Tracing a nanobody's interface with an AbiEi antitoxin domain

The surface covered by this nanobody is a patchwork of helices, strands and loops, where charged side chains lie among aromatic ones. It belongs to the target, an AbiEi antitoxin C-terminal domain-containing protein from Bacillota, and the sequence shown may be just one domain of that protein.

Target sequence: MDNYEEFKRVFAKYDGILTTSKFQEAGYHHKYLKELTDKGFIRKIKRGYYEWQEDEFVSDATIITRLFPDAVVYLLSALYIYDYIDRTPYEWHLAVERDSSRSRFDIKYPKVKPYYIIEKYMSIGKTKINYEGQDINIFDKDRTICDVVRNESKIDREIVNQAIKSYLVDPKKNTSNLLKYAKKMRAENKVRTMIGV

Starting nanobody: QVQLQESGGGLVQAGGSLRLSCAASGTIDDIWYMGWYRQAPGKERELVAGITEEGNTNYADSVKGRFTISRDNAKNTVYLQMNSLKPEDTAVYYCAVRTYPGGAFRRSYSYWGQGTQVTVSS

The predicted pose of the binder on its target:
């Protein structure tokens, strides 16, 4: 394949994830995307999005941020990234606005589980961290604990208990923010009871 | 973990046919790409034929019209029908598969067979 190294460099410029439009802006006919796919050099993630498959794997975080820039890492995935739980999640838990399309999350990989929440809760405790070289949208530690409390009936009890224990010993926790968020989310009494603050 | 078992290699006269099979077993995540590669003595390993999850095929120019790749998803098996064989086709033939990762925060893998010898005599 005469243009292999050129294509490798173009994909590397975009951290291994490239759209059809960016490929064409780089000066290449889209027929080469089909050729690269058929040779197993790239994988089609969804219509118009391609992942480089040779040499090194693209981080999940790169795919999540590129495909779902409006989503915020949520619940078990946030807990895992903060090292509050030991269990590796099966799916990326993503908070999105209630009106988001369901079909946009119909991808084979990475595994994602969208949670449709009301708009006013999307901004509470929203922050960015660098994870595996990508700036990801994530709820901060204090908001994440509010989410665990509000959803505790839907989460494995062992995971809830481990998350709370991890939070309580974390010197970087902010209990003022925890209570402020809990009040805004109509969960202040439950948070005070379960966290003991 | 995936294990690959190749079969169907051997000695054949020029103009003859062989059918290679590669069965995948073990803890099998979804397979998105299956392929046959070959390596002759002193040469680099080359892709002979590949097949995507959707069934799209790709062939090396040297085998187009003579070889046919196919897959049986129910058996996790890929086949290479090799017709009109030439002495230049003599090589060790390797099966390879590429899987999706088994879940979030996990890595995908490429798995390779041990190889099966194909020898085409004049």
């Amino acid at each position: 394949m005469d243009n292999y190294e050129e294509f490798k460099r173009v994909f590397a410029k975009y951290d291994g994830i490239l759209t059809t439009s960016k490929f064409q802006e780089a000066g290449y006919h889209h027929k080469y995307l089909k050729e690269l796919t058929d040779k197993g050099f790239i994988r089609k993630i969804k219509r118009g999005y391609y992942e480089w498959q040779e040499d090194e794997f693209v981080s999940d975080a790169t795919i999540i941020t590129r495909l779902f820039p409006d989503a915020v890492v949520y619940l078990l995935s946030a807990l895992y990234i903060y090292d509050y739980i030991d269990r590796t999640p099966y799916e990326w838990h993503l908070a999105v606005e209630r009106d988001s399309s369901r079909s946009r999350f119909d991808i084979k990989y990475p595994k994602v589980k969208p949670y449709y929440i009301i708009e006013k809760y999307m901004s509470i405790g929203k922050t960015k961290i660098n994870y595996e070289g990508q700036d990801i949208n994530i709820f901060d530690k204090d908001r994440t604990i509010c989410d665990v409390v509000r959803n505790e009936s839907k989460i494995d009890r062992e995971i809830v208990n481990q998350a709370i224990k991890s939070y309580l010993v974390d010197p970087k926790k902010n209990t003022s923010n925890l209570l402020k968020y809990a009040k805004k989310m109509r969960a202040e009494n439950k948070v005070r009871t379960m966290i003991g603050v | 973990q995936v294990q690959l078992q190749e079969s169907g290699g051997g000695l054949v006269q020029a103009g003859g046919s062989l059918r290679l099979s590669c069965a995948a077993s073990g803890t099998i995540d979804d397979i998105w790409y299956m392929g046959w590669y070959r390596q002759a003595p002193g040469k680099e390993r080359e892709l002979v034929a590949g097949i995507t999850e959707e069934g799209n095929t790709n062939y090396a120019d040297s085998v187009k019209g003579r070889f046919t790749i196919s897959r049986d998803n129910a058996k996790n098996t890929v086949y290479l029908q090799m017709n009109s064989l030439k002495p230049e086709d003599t090589a060790v033939y390797y099966c390879a598969v590429r899987t999706y990762p088994g879940g979030a925060f996990r890595r995908s893998y490429s798995y390779w067979g041990q190889g099966t010898q194909v020898t085409v005599s004049s």

Every structure and every effect on binding described here comes from computation, not experiment. Residues are numbered sequentially along each chain, without an antibody numbering scheme. Each candidate carries one or more swaps and is compared with the parent, the best design up to that point. CDR1, CDR2 and CDR3 are the binder's variable loops.

Candidate 1. R to N at position 98, in CDR3, versus the parent: a large predicted advantage to the parent. The binder's R98 forms a salt bridge with the target's E54, whereas asparagine makes no lasting contact. Being shorter and uncharged, it cannot supply the same ion pair, which probably explains the loss. A new contact between the binder's S108 and the target's F57 does not compensate, and R98 stays.

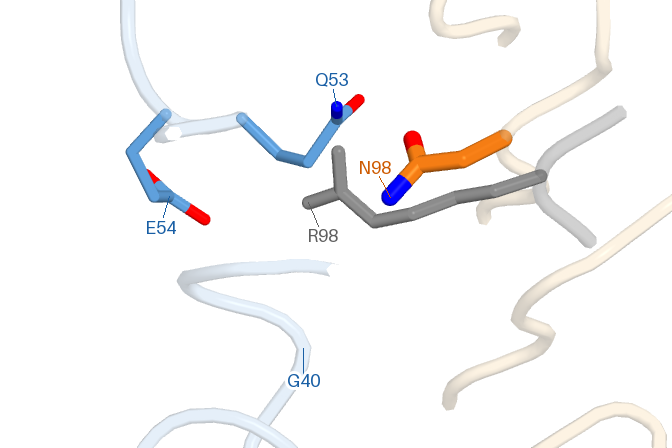
R to N at position 98 beside the target's G40, Q53 and E54, with the old side chain in gray, the new one in orange and target residues in blue. The close-ups each come from a single predicted structure, whose polar contacts are dashed; the text counts only contacts that most of the models share.

Candidate 2. F to H at position 105, in CDR3, is evaluated for binding, and the predicted effect is strongly unfavorable. In the parent, the phenyl ring nestles among the target's S77, Y80, I81, P89, W92 and Y131, while its backbone hydrogen-bonds to the target's D60. With histidine, the binder cannot be placed on the target reliably. This largely aromatic and hydrophobic pocket probably suits a nonpolar ring better than a smaller one whose nitrogens need hydrogen-bond partners. F105 is kept.

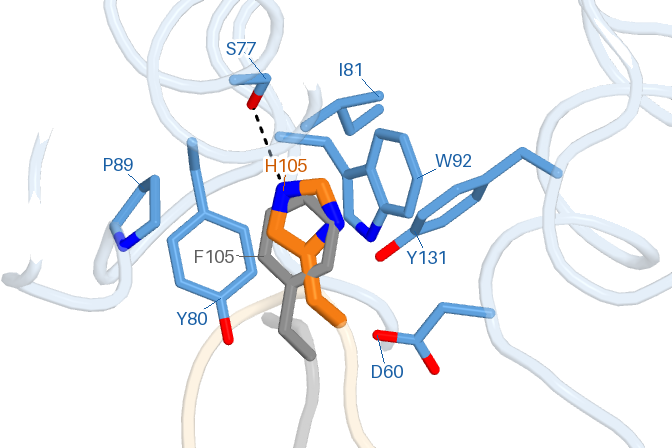
F to H at position 105, with the target's D60, S77, Y80, I81, P89, W92 and Y131.

Candidate 3. Y to F at position 109, in CDR3, is predicted to weaken binding. Neither side chain touches the target consistently, so direct contacts do not explain the result. Nearby, the binder's R106 loses its hydrogen bond to the backbone of the target's T88, and the binder's F105 comes to rest against T88. The tyrosine hydroxyl may help set the loop's shape, and the parent keeps it.

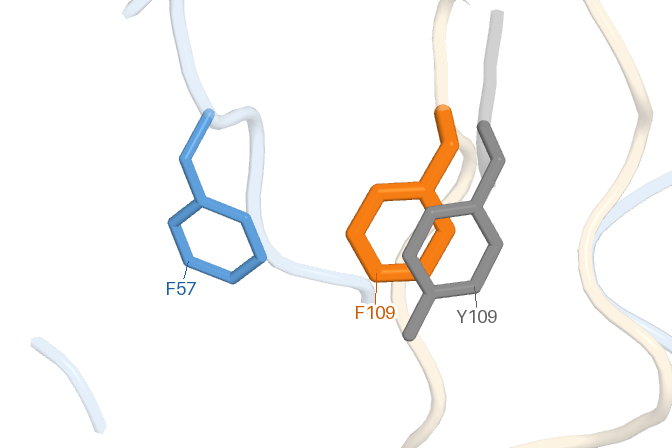
Y to F at position 109, with the target's F57.

Candidate 4. S to N at position 108, in CDR3, set against the parent: the prediction favors the parent by a wide margin. The serine has no steady partner, and asparagine only grazes the target's R43, E51, Q53, F57 and Y109. Meanwhile, the binder's R106 loses its hold on the target's T88 and P89. One reading is that a larger side chain crowds this spot and shifts the loop without gaining a firm interaction. Serine remains.

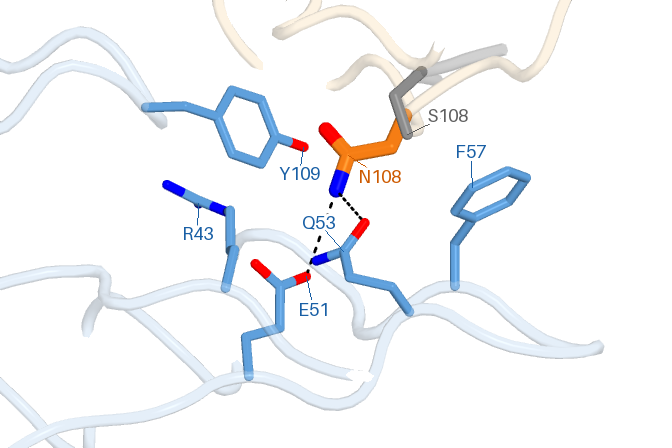
S to N at position 108, with the target's R43, E51, Q53, F57 and Y109.

Candidate 5. For P to H at position 101, in CDR3, the computed verdict is strongly unfavorable. Proline lies against the target's Y109, which histidine merely brushes. The salt bridges from binder D30 to target K108 and from binder R98 to target E54 disappear, as does R106's hydrogen bond to target T88. The binder's R107 and S110 pick up contacts with the target's E56 and D55, respectively. Proline restricts the backbone, so such scattered changes suggest that it helps hold CDR3 in shape. It is retained.

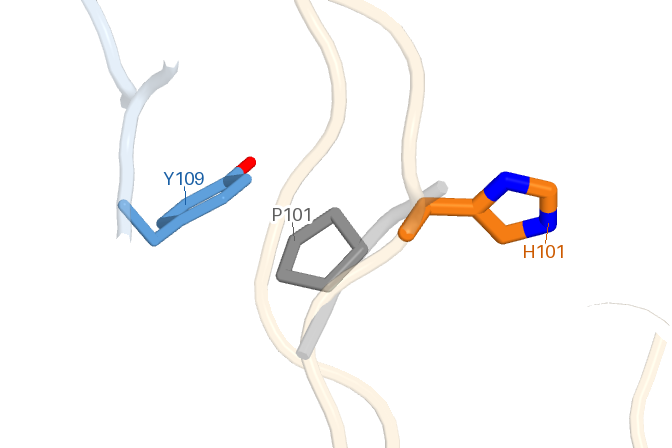
P to H at position 101, with the target's Y109.

Candidate 6. G to R at position 102, in CDR3, weakens predicted binding. Glycine sits in light contact with the target's Y90, while arginine finds no regular partner. The binder's R106 also loses its hydrogen bonds to the backbone of the target's T88 and P89. Glycine can adopt backbone angles that other residues resist, and the loop may need that freedom here. The parent is unchanged.

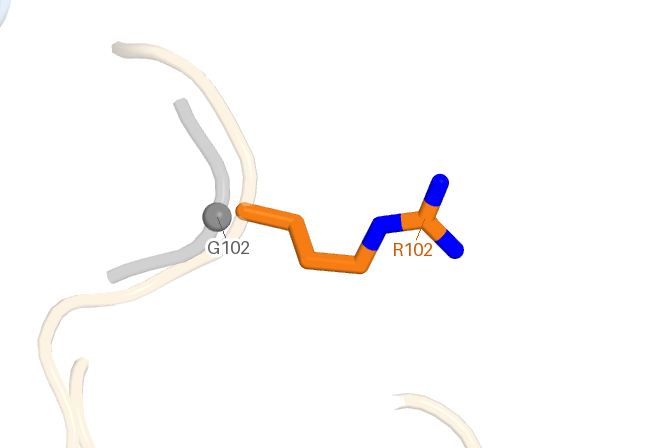
G to R at position 102, with no target residue close enough to be drawn.

Candidate 7. Y to F at position 33, in CDR1, versus the parent: predicted advantage to the candidate. Tyrosine hydrogen-bonds to the backbone of the target's D38 and K39 and lies against D38, K39 and G40. Phenylalanine gives up the hydrogen bonding and the D38 contact but stays against K39 and G40. The ring therefore seems to be the useful part. A hydroxyl must shed water to enter an interface, and its bonds here may not repay that cost. This candidate becomes the parent.

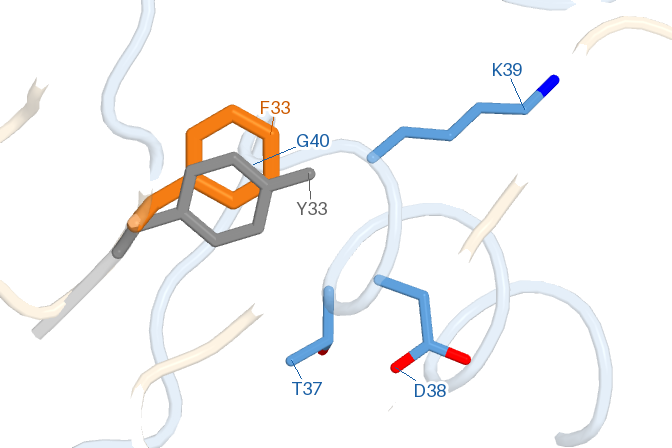
Y to F at position 33, with the target's T37, D38, K39 and G40.

Candidate 8. A to F at position 104, in CDR3, is assessed next, and the computed call is heavily unfavorable. Alanine fits against the target's E91 and W92, and its backbone hydrogen-bonds to the backbone of the target's Y90. With phenylalanine, the model finds no trustworthy arrangement of the complex. Backbones that approach this closely probably leave little room for a ring, especially with the binder's F105 filling the adjacent pocket. Alanine stays.

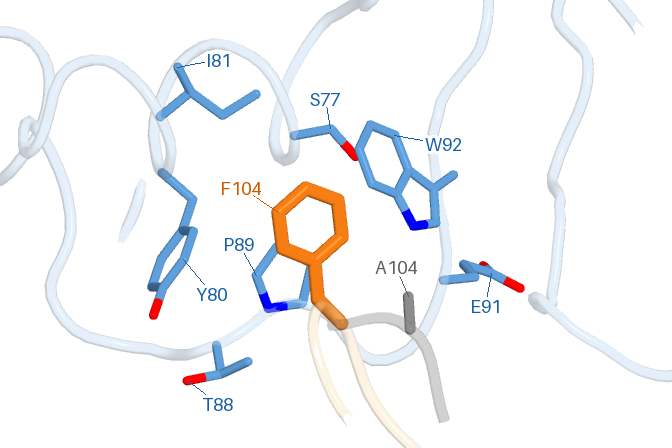
A to F at position 104, with the target's S77, Y80, I81, T88, P89, E91 and W92.

Candidate 9. Y to R at position 100, in CDR3, is predicted to improve binding. Tyrosine rests on the target's R43, K108 and Y109. Arginine keeps the Y109 contact and forms a salt bridge with the target's D60, so its length and positive charge appear well matched to the site. Around it, binder E53 gains a salt bridge with target R43, binder G102 makes a backbone hydrogen bond with target K111, and binder S108 hydrogen-bonds to target Q53. The binder also loses contacts: D30 with target K108, P101 with target Y109, and R106's hydrogen bond with target T88. That last bond also vanishes in several weaker candidates, so its loss alone is a poor guide to the outcome. R100 joins F33 in the new parent.

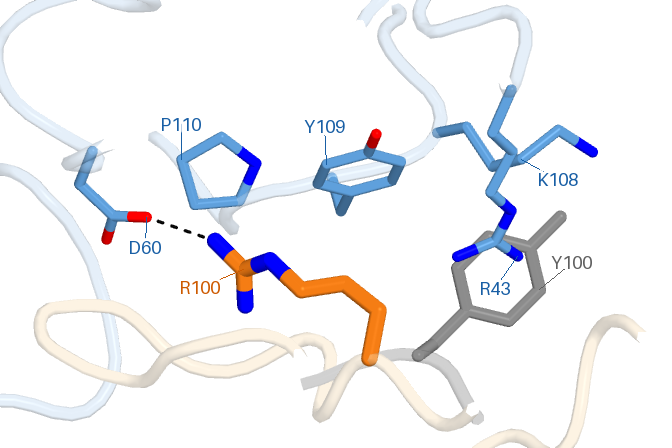
Y to R at position 100, with the target's R43, D60, K108, Y109 and P110.

Candidate 10. E to D at position 54, in CDR2, together with T to V at position 99 and S to A at position 110, both in CDR3, versus the parent: the computed advantage goes to the candidate. The binder's E54 only skims the target's K108, and aspartate makes no steady contact. Positions 99 and 110 have no stable target partner before or after. The backbone hydrogen bond with the target's K111 moves from the binder's G102 to G103, and F105 adds a contact with the target's T88. CDR3 may be settling differently, but no single swap can be credited. All three are carried forward.

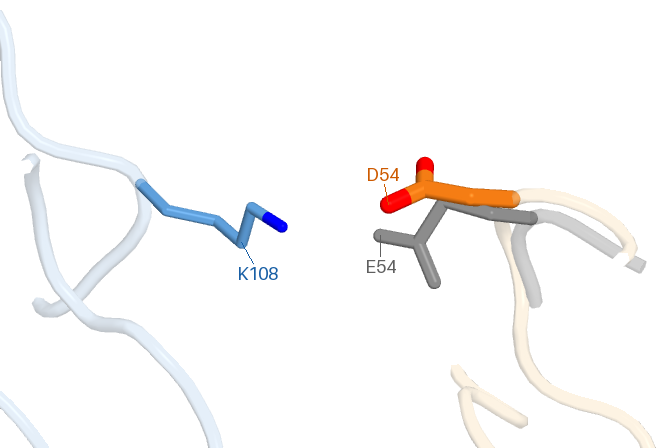
E to D at position 54, with the target's K108.

Candidate 11. N to W at position 56, in CDR2, is evaluated with R to S at position 100 and G to R at position 103, both in CDR3, and the predicted call is strongly unfavorable. In the parent, N56 lightly touches the target's K34 and D38, R100 pairs with its D60, and G103 bonds to its K111 backbone. The candidate has no dependable modelled position on the target. Losing the salt bridge or adding bulk at either of the other sites could be responsible, and these effects cannot be separated. None of the swaps is kept.

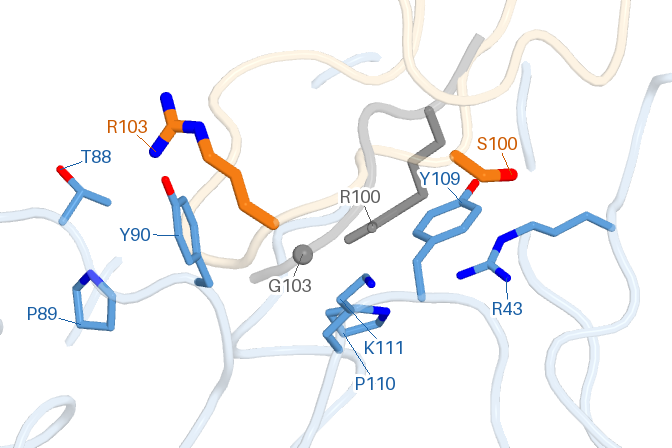
R to S at position 100 and G to R at position 103, with the target's R43, T88, P89, Y90, Y109, P110 and K111.

Candidate 12. F to S at position 33, in CDR1, sharply weakens predicted binding. The parent's ring covers the target's K39 and G40, but with serine the placement of the whole binder becomes uncertain. Taken with the tyrosine comparison, this suggests that the position needs a broad nonpolar face, which a small polar side chain cannot offer. F33 stays.

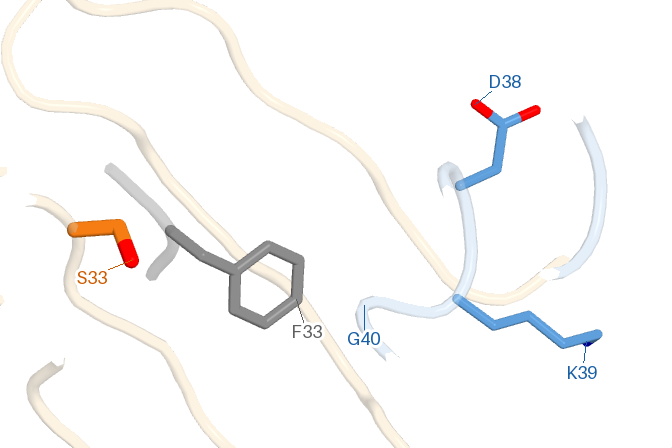
F to S at position 33, with the target's D38, K39 and G40.

Candidate 13. D to S at position 30 and W to Y at position 32, in CDR1, plus T to L at position 52, in CDR2, versus the parent: a large computed advantage to the parent. The binder's D30 has no steady partner by now, but W32 spreads across the target's G40, R43 and Q53, and T52 meets its D38. No credible complex emerges after the swaps. Tyrosine offers less surface than tryptophan, and leucine puts nonpolar bulk beside an acid, though neither can be singled out as the cause. The parent stands.

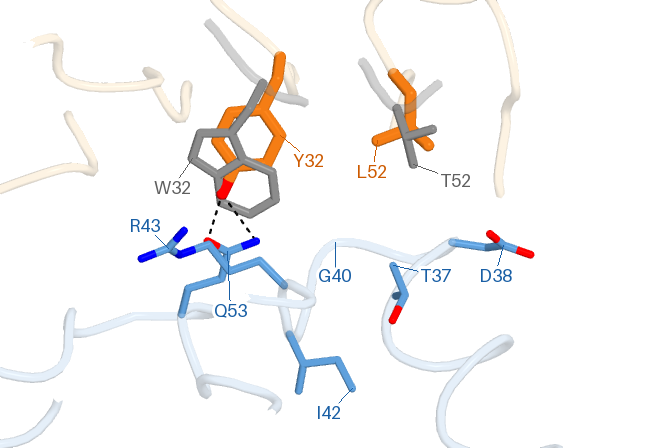
W to Y at position 32 and T to L at position 52, with the target's T37, D38, G40, I42, R43 and Q53.

Candidate 14. R to N at position 100, in CDR3, receives a strongly unfavorable prediction for binding. Asparagine hydrogen-bonds to the target's R43, but the salt bridge with target D60 and the contact with target Y109 are gone. Both tyrosine and arginine reach Y109, so size probably matters here, with positive charge adding a further benefit. R100 is retained.

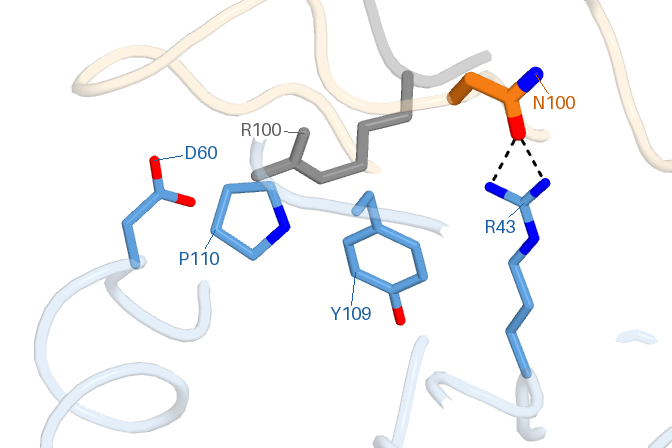
R to N at position 100, with the target's R43, D60, Y109 and P110.

Candidate 15. F to A at position 33, in CDR1, combined with R to L at position 100 and S to P at position 108, in CDR3, is expected to weaken binding greatly. The swaps remove the ring over the target's K39 and G40, the charge that pairs with its D60, and the serine that hydrogen-bonds to its Q53. The model cannot settle on a bound arrangement. The result fits the single swaps at these positions, but does not show how much each contributes. The parent is kept.

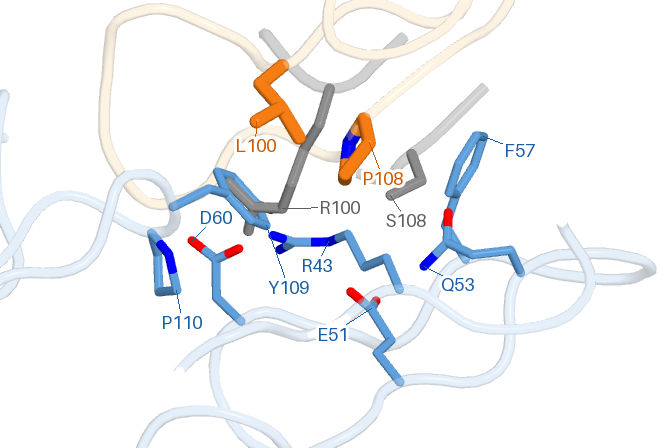
R to L at position 100 and S to P at position 108, with the target's R43, E51, Q53, F57, D60, Y109 and P110.

The best design overall is candidate 10, which carries Y to F at position 33, E to D at 54, T to V at 99, Y to R at 100 and S to A at 110. Its predicted binding is far better than that of the starting nanobody, and its interface is modelled with confidence.

Final nanobody: QVQLQESGGGLVQAGGSLRLSCAASGTIDDIWFMGWYRQAPGKERELVAGITEDGNTNYADSVKGRFTISRDNAKNTVYLQMNSLKPEDTAVYYCAVRVRPGGAFRRSYAYWGQGTQVTVSS

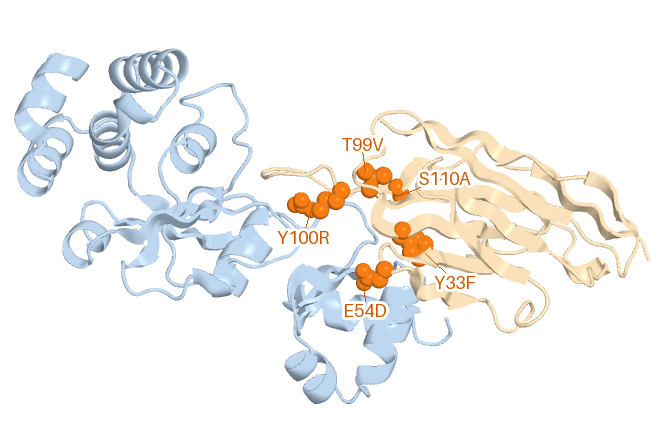
The whole final complex, with the target in pale blue, the binder in pale orange and the side chains that differ from the start as orange spheres.

Against this target, the predictions favor a binder with nonpolar rings in two places: F105 in the pocket lined by the target's Y80, I81, P89, W92 and Y131, and F33 over the target's K39 and G40. They also favor long, positive side chains at binder positions 98 and 100, pairing with the target's E54 and D60, respectively. The binder's W32, against the target's G40, R43 and Q53, and its E53, paired with the target's R43 and K108, add to the modelled interface, although neither is tested alone.

Within CDR3, the predictions favor small residues at 102, 104 and 108, along with proline at 101 and tyrosine at 109, which may act through loop shape. The changes to avoid are polar replacements for the rings at 33 and 105, short neutral replacements for the arginines at 98 and 100, and added bulk where CDR3 runs close to the target's backbone.